An exposed β-strand poses a double chemical problem: its backbone offers hydrogen bonds only to a well-aligned partner, which must also accommodate the oily and charged side chains nearby. The target, a DUF4286 family protein from Planctomycetota, presented such a strand beside a helix, and the starting design was a 68-residue minibinder.

Target sequence: MTRIFYAVTATLPDEQTAREYLAWLEDGHVDAVIDAGAHSGMIVRLDPGAPGMVPGCPGGAAPGSPRPRVETQYVFATRERFDRYVQRDAPALRADGLKRFPPERGIVFARRTGVIV

Starting design: QLTVNLSGVESLEEALRAAVRYLLSLPNAQRAVFNFEVGGIEYKHYITREYAEEEEEEIEEEEEEEEQ

Predicted complex (target, then binder):
Amino acid sequence: MTRIFYAVTATLPDEQTAREYLAWLEDGHVDAVIDAGAHSGMIVRLDPGAPGMVPGCPGGAAPGSPRPRVETQYVFATRERFDRYVQRDAPALRADGLKRFPPERGIVFARRTGVIV
Amino acid sequence: QLTVNLSGVESLEEALRAAVRYLLSLPNAQRAVFNFEVGGIEYKHYITREYAEEEEEEIEEEEEEEEQ
Repeated sequence: MTRIFYAVTATLPDEQTAREYLAWLEDGHVDAVIDAGAHSGMIVRLDPGAPGMVPGCPGGAAPGSPRPRVETQYVFATRERFDRYVQRDAPALRADGLKRFPPERGIVFARRTGVIV
Repeated sequence: QLTVNLSGVESLEEALRAAVRYLLSLPNAQRAVFNFEVGGIEYKHYITREYAEEEEEEIEEEEEEEEQ
């Protein structure tokens, strides 16, 4: 059976927002994704060395100012479990996150999926 | 909910093995969260017993292959 990797990287506008996002992740969100079919999760505070360059970046970040990045990584035991999560549970969980962390707060989400070999 | 702080781990591989082995050493534990730091990066790893059992089989296979 093919295991599926799924990751959400959040780029936050400042450290206070990153702490709020981490607290929200830890206060039930990761558990909800596990309840929805993931059988592991990992929260990672990424290196602050991500580019501080700001061509076209809204929100007034200066060049060289680091923006904190937090990534959650999940493993699903099968593609069927992952597809079910995407169809059944992900819309509500994503909506909940966007309600608290809408783009107007300066948070940017990126998502990736892959097959674990 | 079981939360464990791992100290003294020097690699992600070491931390993941320790987490799996610790959860499996507790026959009634179904989930656990492991906090650790490697290379200045903080991790919080949530695992289920099902995941840990699958990982333990994979770890043992890798160790056997290295002996060849």

All structures and binding changes were computed by a predictive model, and none was measured. Initially, the binder's third strand paired with the target's His39 to Arg45, while its second helix formed salt bridges with the target's Arg3 and Arg81. Every mutation was in the binder, and each variant was built on the best design so far.

Glu42Gln altered a third-strand residue whose backbone was hydrogen-bonded to that of the target's Arg45. The variant scored level with the start and was set aside. Glutamine kept the bond, consistent with a contact that needs no side-chain charge.

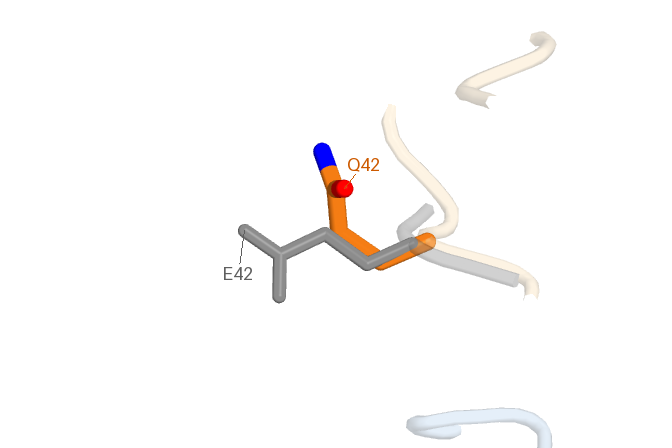
Glu42Gln, with the old side chain gray and the new one orange; target residues, blue in close-ups, are too distant to appear here. Throughout, dashed lines are the polar contacts of just the one model drawn; the discussion ignores those that don't recur across predictions.

Leu16Ile, Val33Ile, Glu42Thr and His45Trp came together. Leu16 had grazed the target's Met42, Val33 had no stable contact, and Glu42 had paired with Arg45; His45 had rested on the target's Met42 and hydrogen-bonded to its Gly41 backbone. The calculation disfavored the set. Trp45 stayed against Met42, but positions 42 and 45 lost their hydrogen bonds, and neither isoleucine engaged the target. This variant alone could not apportion the blame.

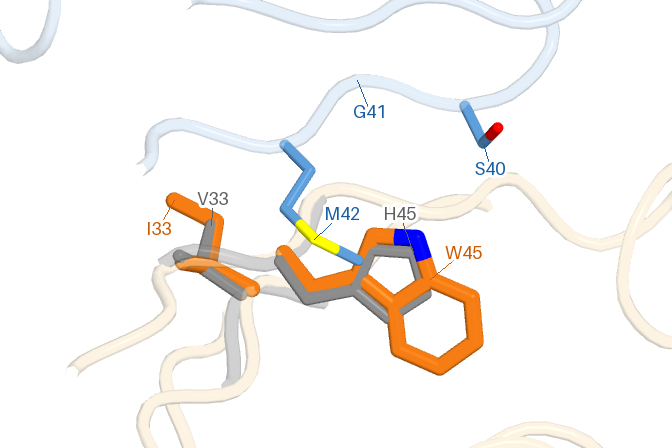
His45Trp and Val33Ile, with the target's Ser40, Gly41 and Met42.

Another variant combined Arg31Gly, Tyr43Gln, Lys44Glu and Ile47Val. Arg31 had formed salt bridges with the target's Asp31 and Asp35, Tyr43 had covered its Met42 and Val44, Lys44 had lain against its Glu26 and Ile43, and Ile47 had brushed its His39 and Ser40. These mutations were expected to reduce affinity greatly, and the binder could not be placed reliably. Removing positive charge near an acidic helix and stripping away aromatic packing were both plausible causes.

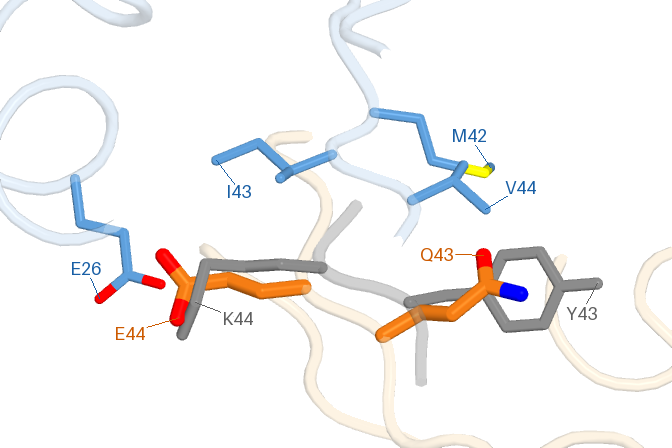
Lys44Glu and Tyr43Gln, laid onto the earlier design's pose, with the target's Glu26, Met42, Ile43 and Val44.

Glu54Ala shortened a second-helix residue in glancing contact with the target's Arg3 and His39. It was computed to be favorable and was carried forward. Alanine made no lasting contact, and the binder's Glu58 lost its salt bridge to Arg3, so the contacts did not explain the gain. Alanine's preference for helices may have contributed.

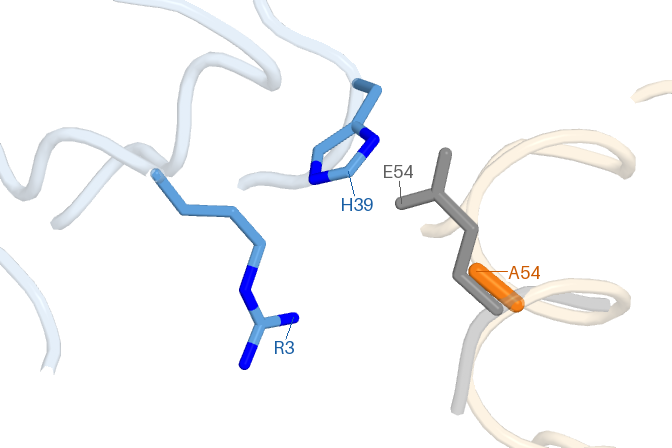
Glu54Ala, with the target's Arg3 and His39.

Leu16Ile was then joined by Glu42Arg, Tyr46Phe and Glu55Leu. Leu16 and Glu42 had only skimmed the target strand in this design, whereas Tyr46 had nestled among the target's Val30, Ile34, Gly41 and Ile43, and Glu55 had formed a salt bridge with its Arg3. The variant scored far below the best design so far, with no dependable binding geometry. Loss of the tyrosine hydroxyl or the salt bridge could have mattered, but neither was tested alone.

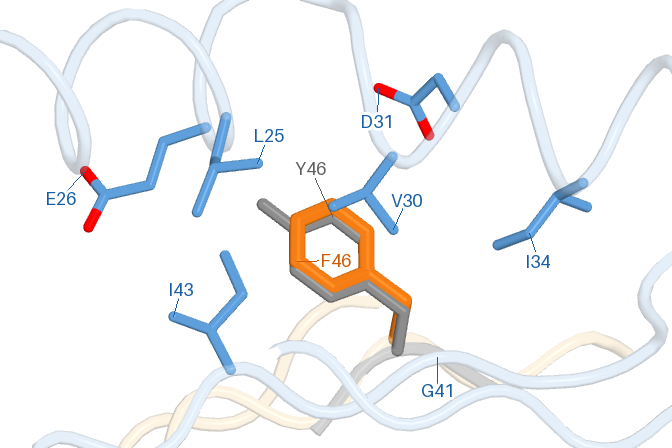
Tyr46Phe, with target residues including Val30, Ile34, Gly41 and Ile43.

Phe36Leu and Ile47Gln changed, respectively, a second-strand residue without a steady target partner and one at the fringe of the target's His39. Predicted affinity was essentially unchanged, and neither was kept. Both new residues behaved like their predecessors, and the return of the binder's Glu58 salt bridge brought no evident benefit.

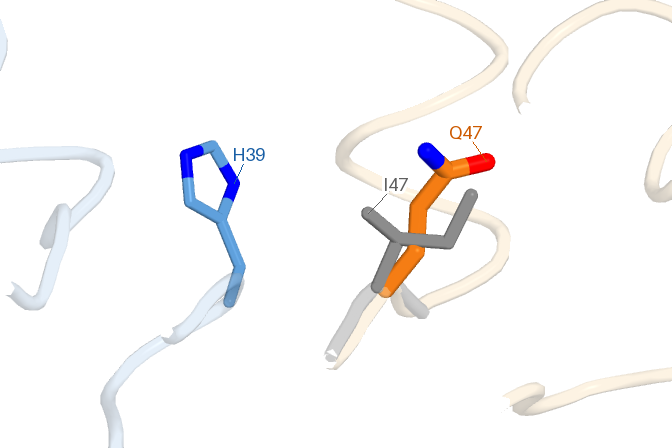
Ile47Gln, with the target's His39.

His45Trp, tried alone, replaced the ring that touched the target's Met42 and bonded to its Gly41 backbone. The mutation was computed to be unfavorable. Tryptophan preserved the packing but not the hydrogen bond, suggesting that its bulkier ring suited this spot less well than the compact, polar imidazole.

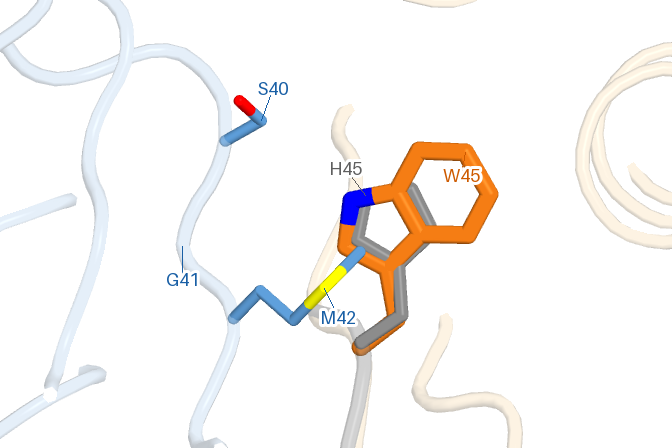
His45Trp, with the target's Ser40, Gly41 and Met42.

Ile47Arg placed a charge where isoleucine had lightly met the target's His39. The calculation strongly disfavored it and yielded no trustworthy complex. Since glutamine had been tolerated, the likely difficulty was arginine's charge or size rather than polarity itself.

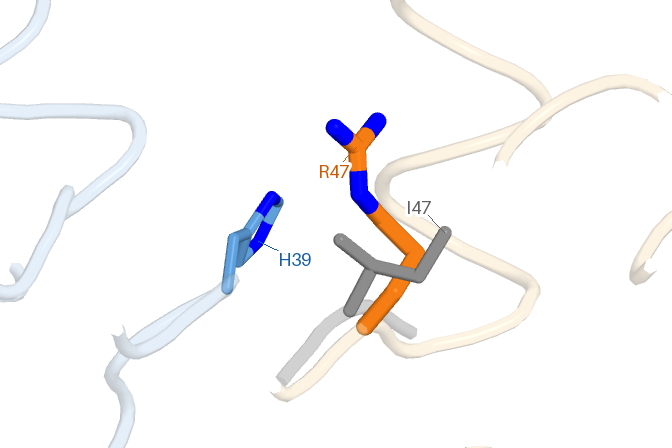
Ile47Arg, with the target's His39.

Leu16Ile was next paired with Ile41Thr. Leu16 had made marginal contact with the target's Met42, and Ile41 with its Val44, Arg45 and Asp47. The pair was expected to enhance affinity, and both were retained. Thr41 hydrogen-bonded to Asp47, Ile16 remained marginal, and the binder's Leu12 settled against Met42. A hydroxyl probably suited the carboxylate better than a hydrocarbon did, although its effect was not isolated.

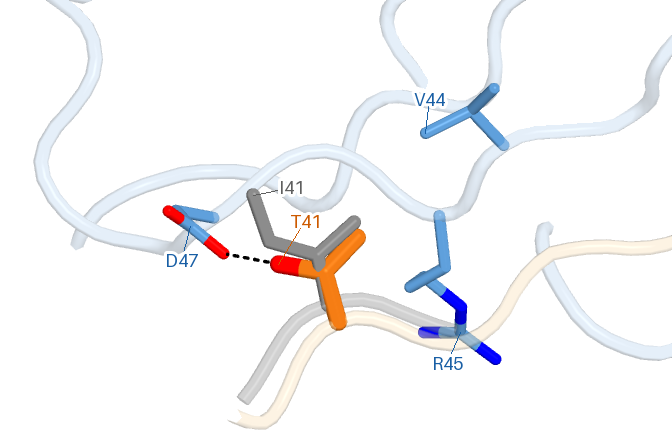
Ile41Thr, with the target's Val44, Arg45 and Asp47.

Thr48Asn altered a third-strand residue that lay against the target's His39 and bonded to its backbone through both main chain and side chain. The variant scored far below the best design so far, and its position on the target became uncertain. Asparagine, a poorer strand former, presumably could not reproduce the geometry of threonine's hydroxyl.

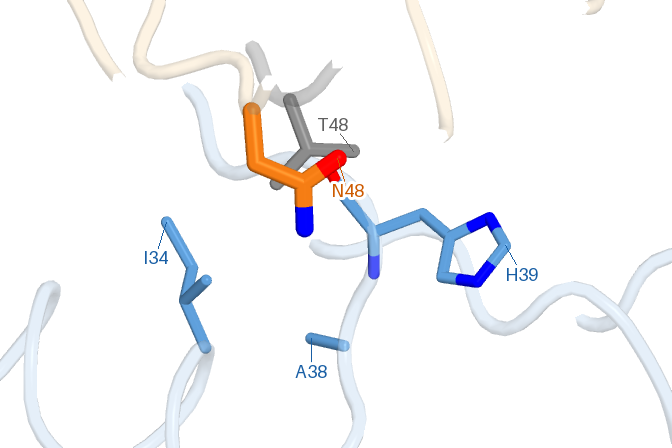
Thr48Asn, with the target's Ile34, Ala38 and His39.

Ile16Asn, Glu42Gln, Lys44Arg and Glu58Ile followed as a group. Ile16 and Glu58 had grazed the target's Met42 and Arg3, respectively; Glu42 had paired with its Arg45, and Lys44 had contacted its Glu26 and Ile43. The calculation favored the group, and all four were adopted. Gln42, Arg44 and Ile58 kept the earlier contacts, while the binder's Asn16 and Leu12 no longer engaged Met42. No new contact explained the gain, though shedding negative charge may have eased repulsion from the target's acidic residues.

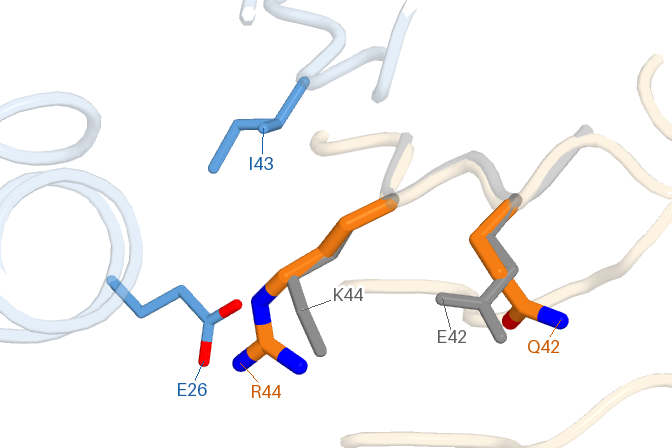
Lys44Arg and Glu42Gln, with the target's Glu26 and Ile43.

Thr48Tyr put an aromatic ring in place of the threonine bonded to the target's His39. It was expected to reduce affinity sharply, and no convincing bound arrangement emerged. Together with the asparagine result, this implied a need for a hydroxyl held close to the backbone on a small, branched side chain.

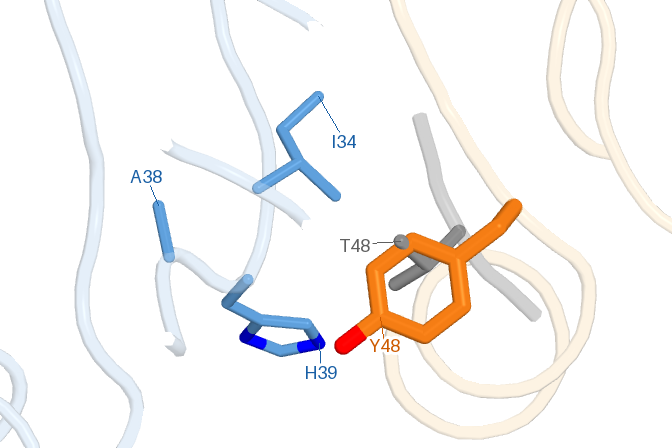
Thr48Tyr, with the target's Ile34, Ala38 and His39.

Gln1Arg, Arg44Lys and Glu50Asp were introduced together. Gln1 had brushed the target's Asp31, Arg44 had lain along its Glu26 and Ile43, and Glu50 had formed a salt bridge with its Arg81. The combination was computed to be unfavorable. Arg1 gained a salt bridge to Asp31 and Lys44 preserved the contacts, but Asp50 lost Arg81. Aspartate was probably too short, although the return to lysine might also have cost something.

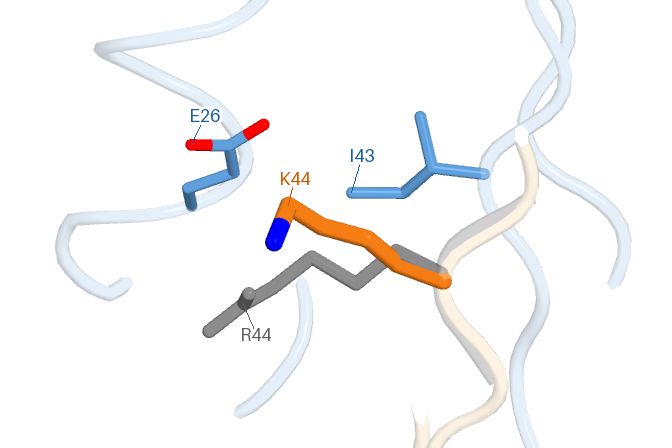
Arg44Lys, with the target's Glu26 and Ile43.

Gln1Met, Arg44Lys and Glu50Gly revisited those positions alongside Tyr46Ile, which replaced the ring spanning the target's helix and strand. This variant scored far below the best design so far. Ile46 still reached the target's Val30 and Ile34 and kept its backbone bond, but no longer packed against Gly41 or Ile43. The salt bridge to Arg81 vanished, as did the bond from the binder's His45 to Gly41. Reduced packing and a helix-weakening glycine may have shared responsibility.

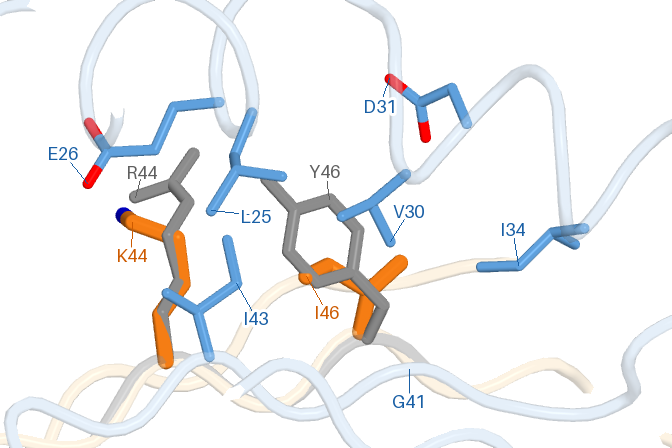
Tyr46Ile and Arg44Lys, with target residues including Glu26, Val30, Ile34 and Ile43.

Glu14Gln neutralized a first-helix residue that had no persistent contact with the target. The calculation was indifferent, and glutamate stayed. Glutamine found no partner either, which probably explained the tolerance.

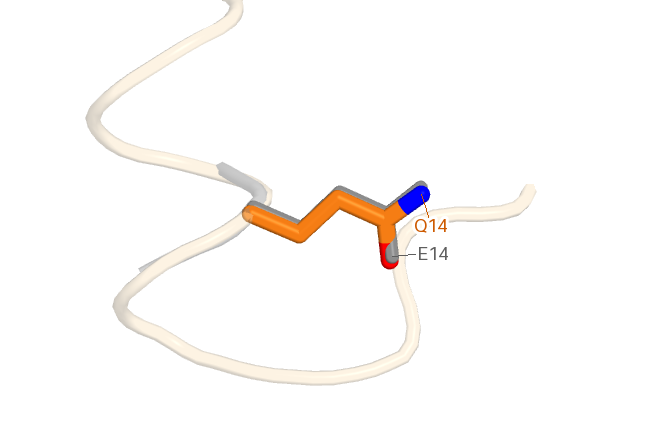
Glu14Gln, with no target residue near enough to be drawn.

Gln1Glu and Ala19Ser changed the terminal residue beside the target's Asp31 and a first-helix residue lacking stable target contact. The pair scored about even with the best design so far and was dropped. Glu1 brought like charges together, and the binder's His45 lost its bond to Gly41, suggesting that neither the terminal charge nor that particular bond was decisive.

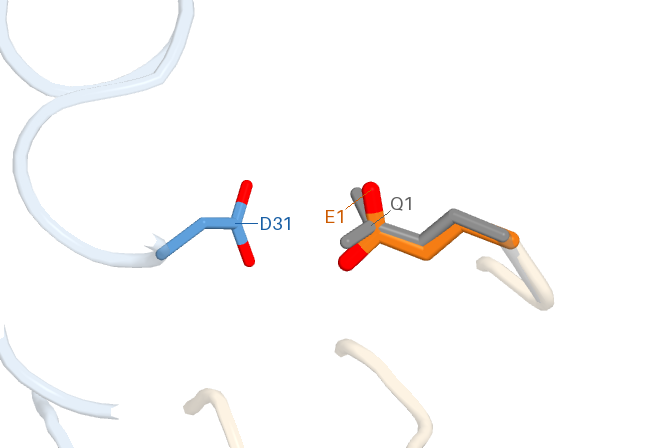
Gln1Glu, with the target's Asp31.

Leu2Pro, Glu13Lys and Ile47Met replaced two residues without steady target contacts and the isoleucine bordering the target's His39. The set was expected to enhance affinity and was kept. The new side chains added no contacts, but the binder's His45 switched its hydrogen bond from the target's Gly41 to Ser40, Tyr46 reached the target's Asp31, and Tyr51 met its Val75. A subtle reseating of the binder seemed likely, though no single mutation could be credited.

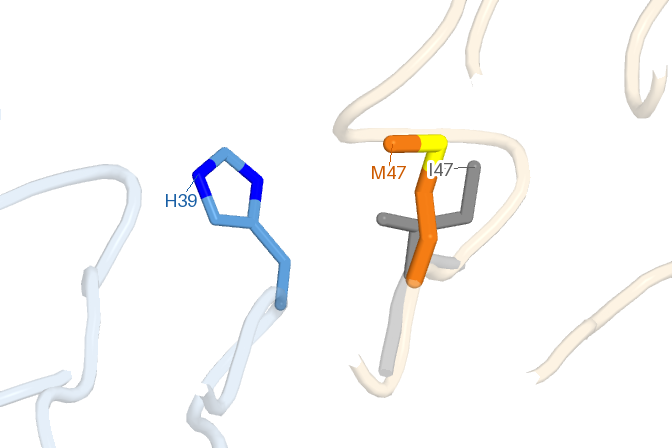
Ile47Met, with the target's His39.

That variant was the best overall and scored far above the start, with a confidently predicted interface. It carried Leu2Pro, Glu13Lys, Leu16Asn, Ile41Thr, Glu42Gln, Lys44Arg, Ile47Met, Glu54Ala and Glu58Ile.

Final design: QPTVNLSGVESLKEANRAAVRYLLSLPNAQRAVFNFEVGGTQYRHYMTREYAEAEEEIIEEEEEEEEQ

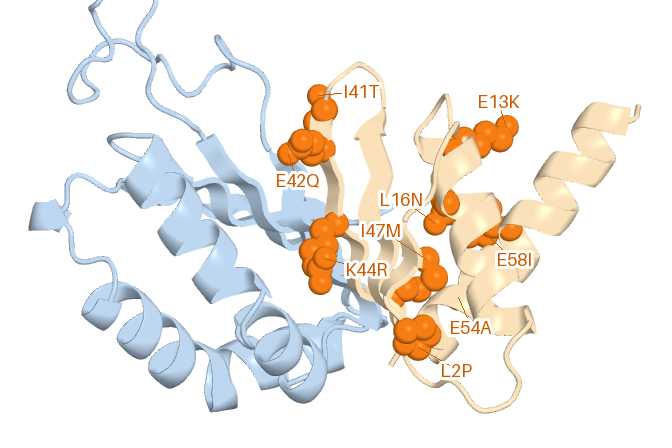
The whole final complex, with the target pale blue, the binder pale orange and side chains that differ from the start as orange spheres.

Overall, the predictions favored a binder strand paired with the target through the backbones of positions 42, 44, 46 and 48. The clearest side-chain preferences were threonine at 48, histidine over tryptophan at 45, and an uncharged residue at 47. Evidence from combined mutations also supported a small hydrogen-bond donor at 41, tyrosines at 43 and 46 over the target's hydrophobic residues, arginines at 31 and 44 facing its acidic helix, and glutamates at 50 and 55 reaching its arginines. Acidic side chains at binder positions 42, 54 and 58 appeared dispensable. The calculations argued against replacing Thr48, enlarging His45 or placing arginine at 47 and, less directly, against trimming Tyr46 or giving up the salt bridges made by Arg31, Glu50 and Glu55.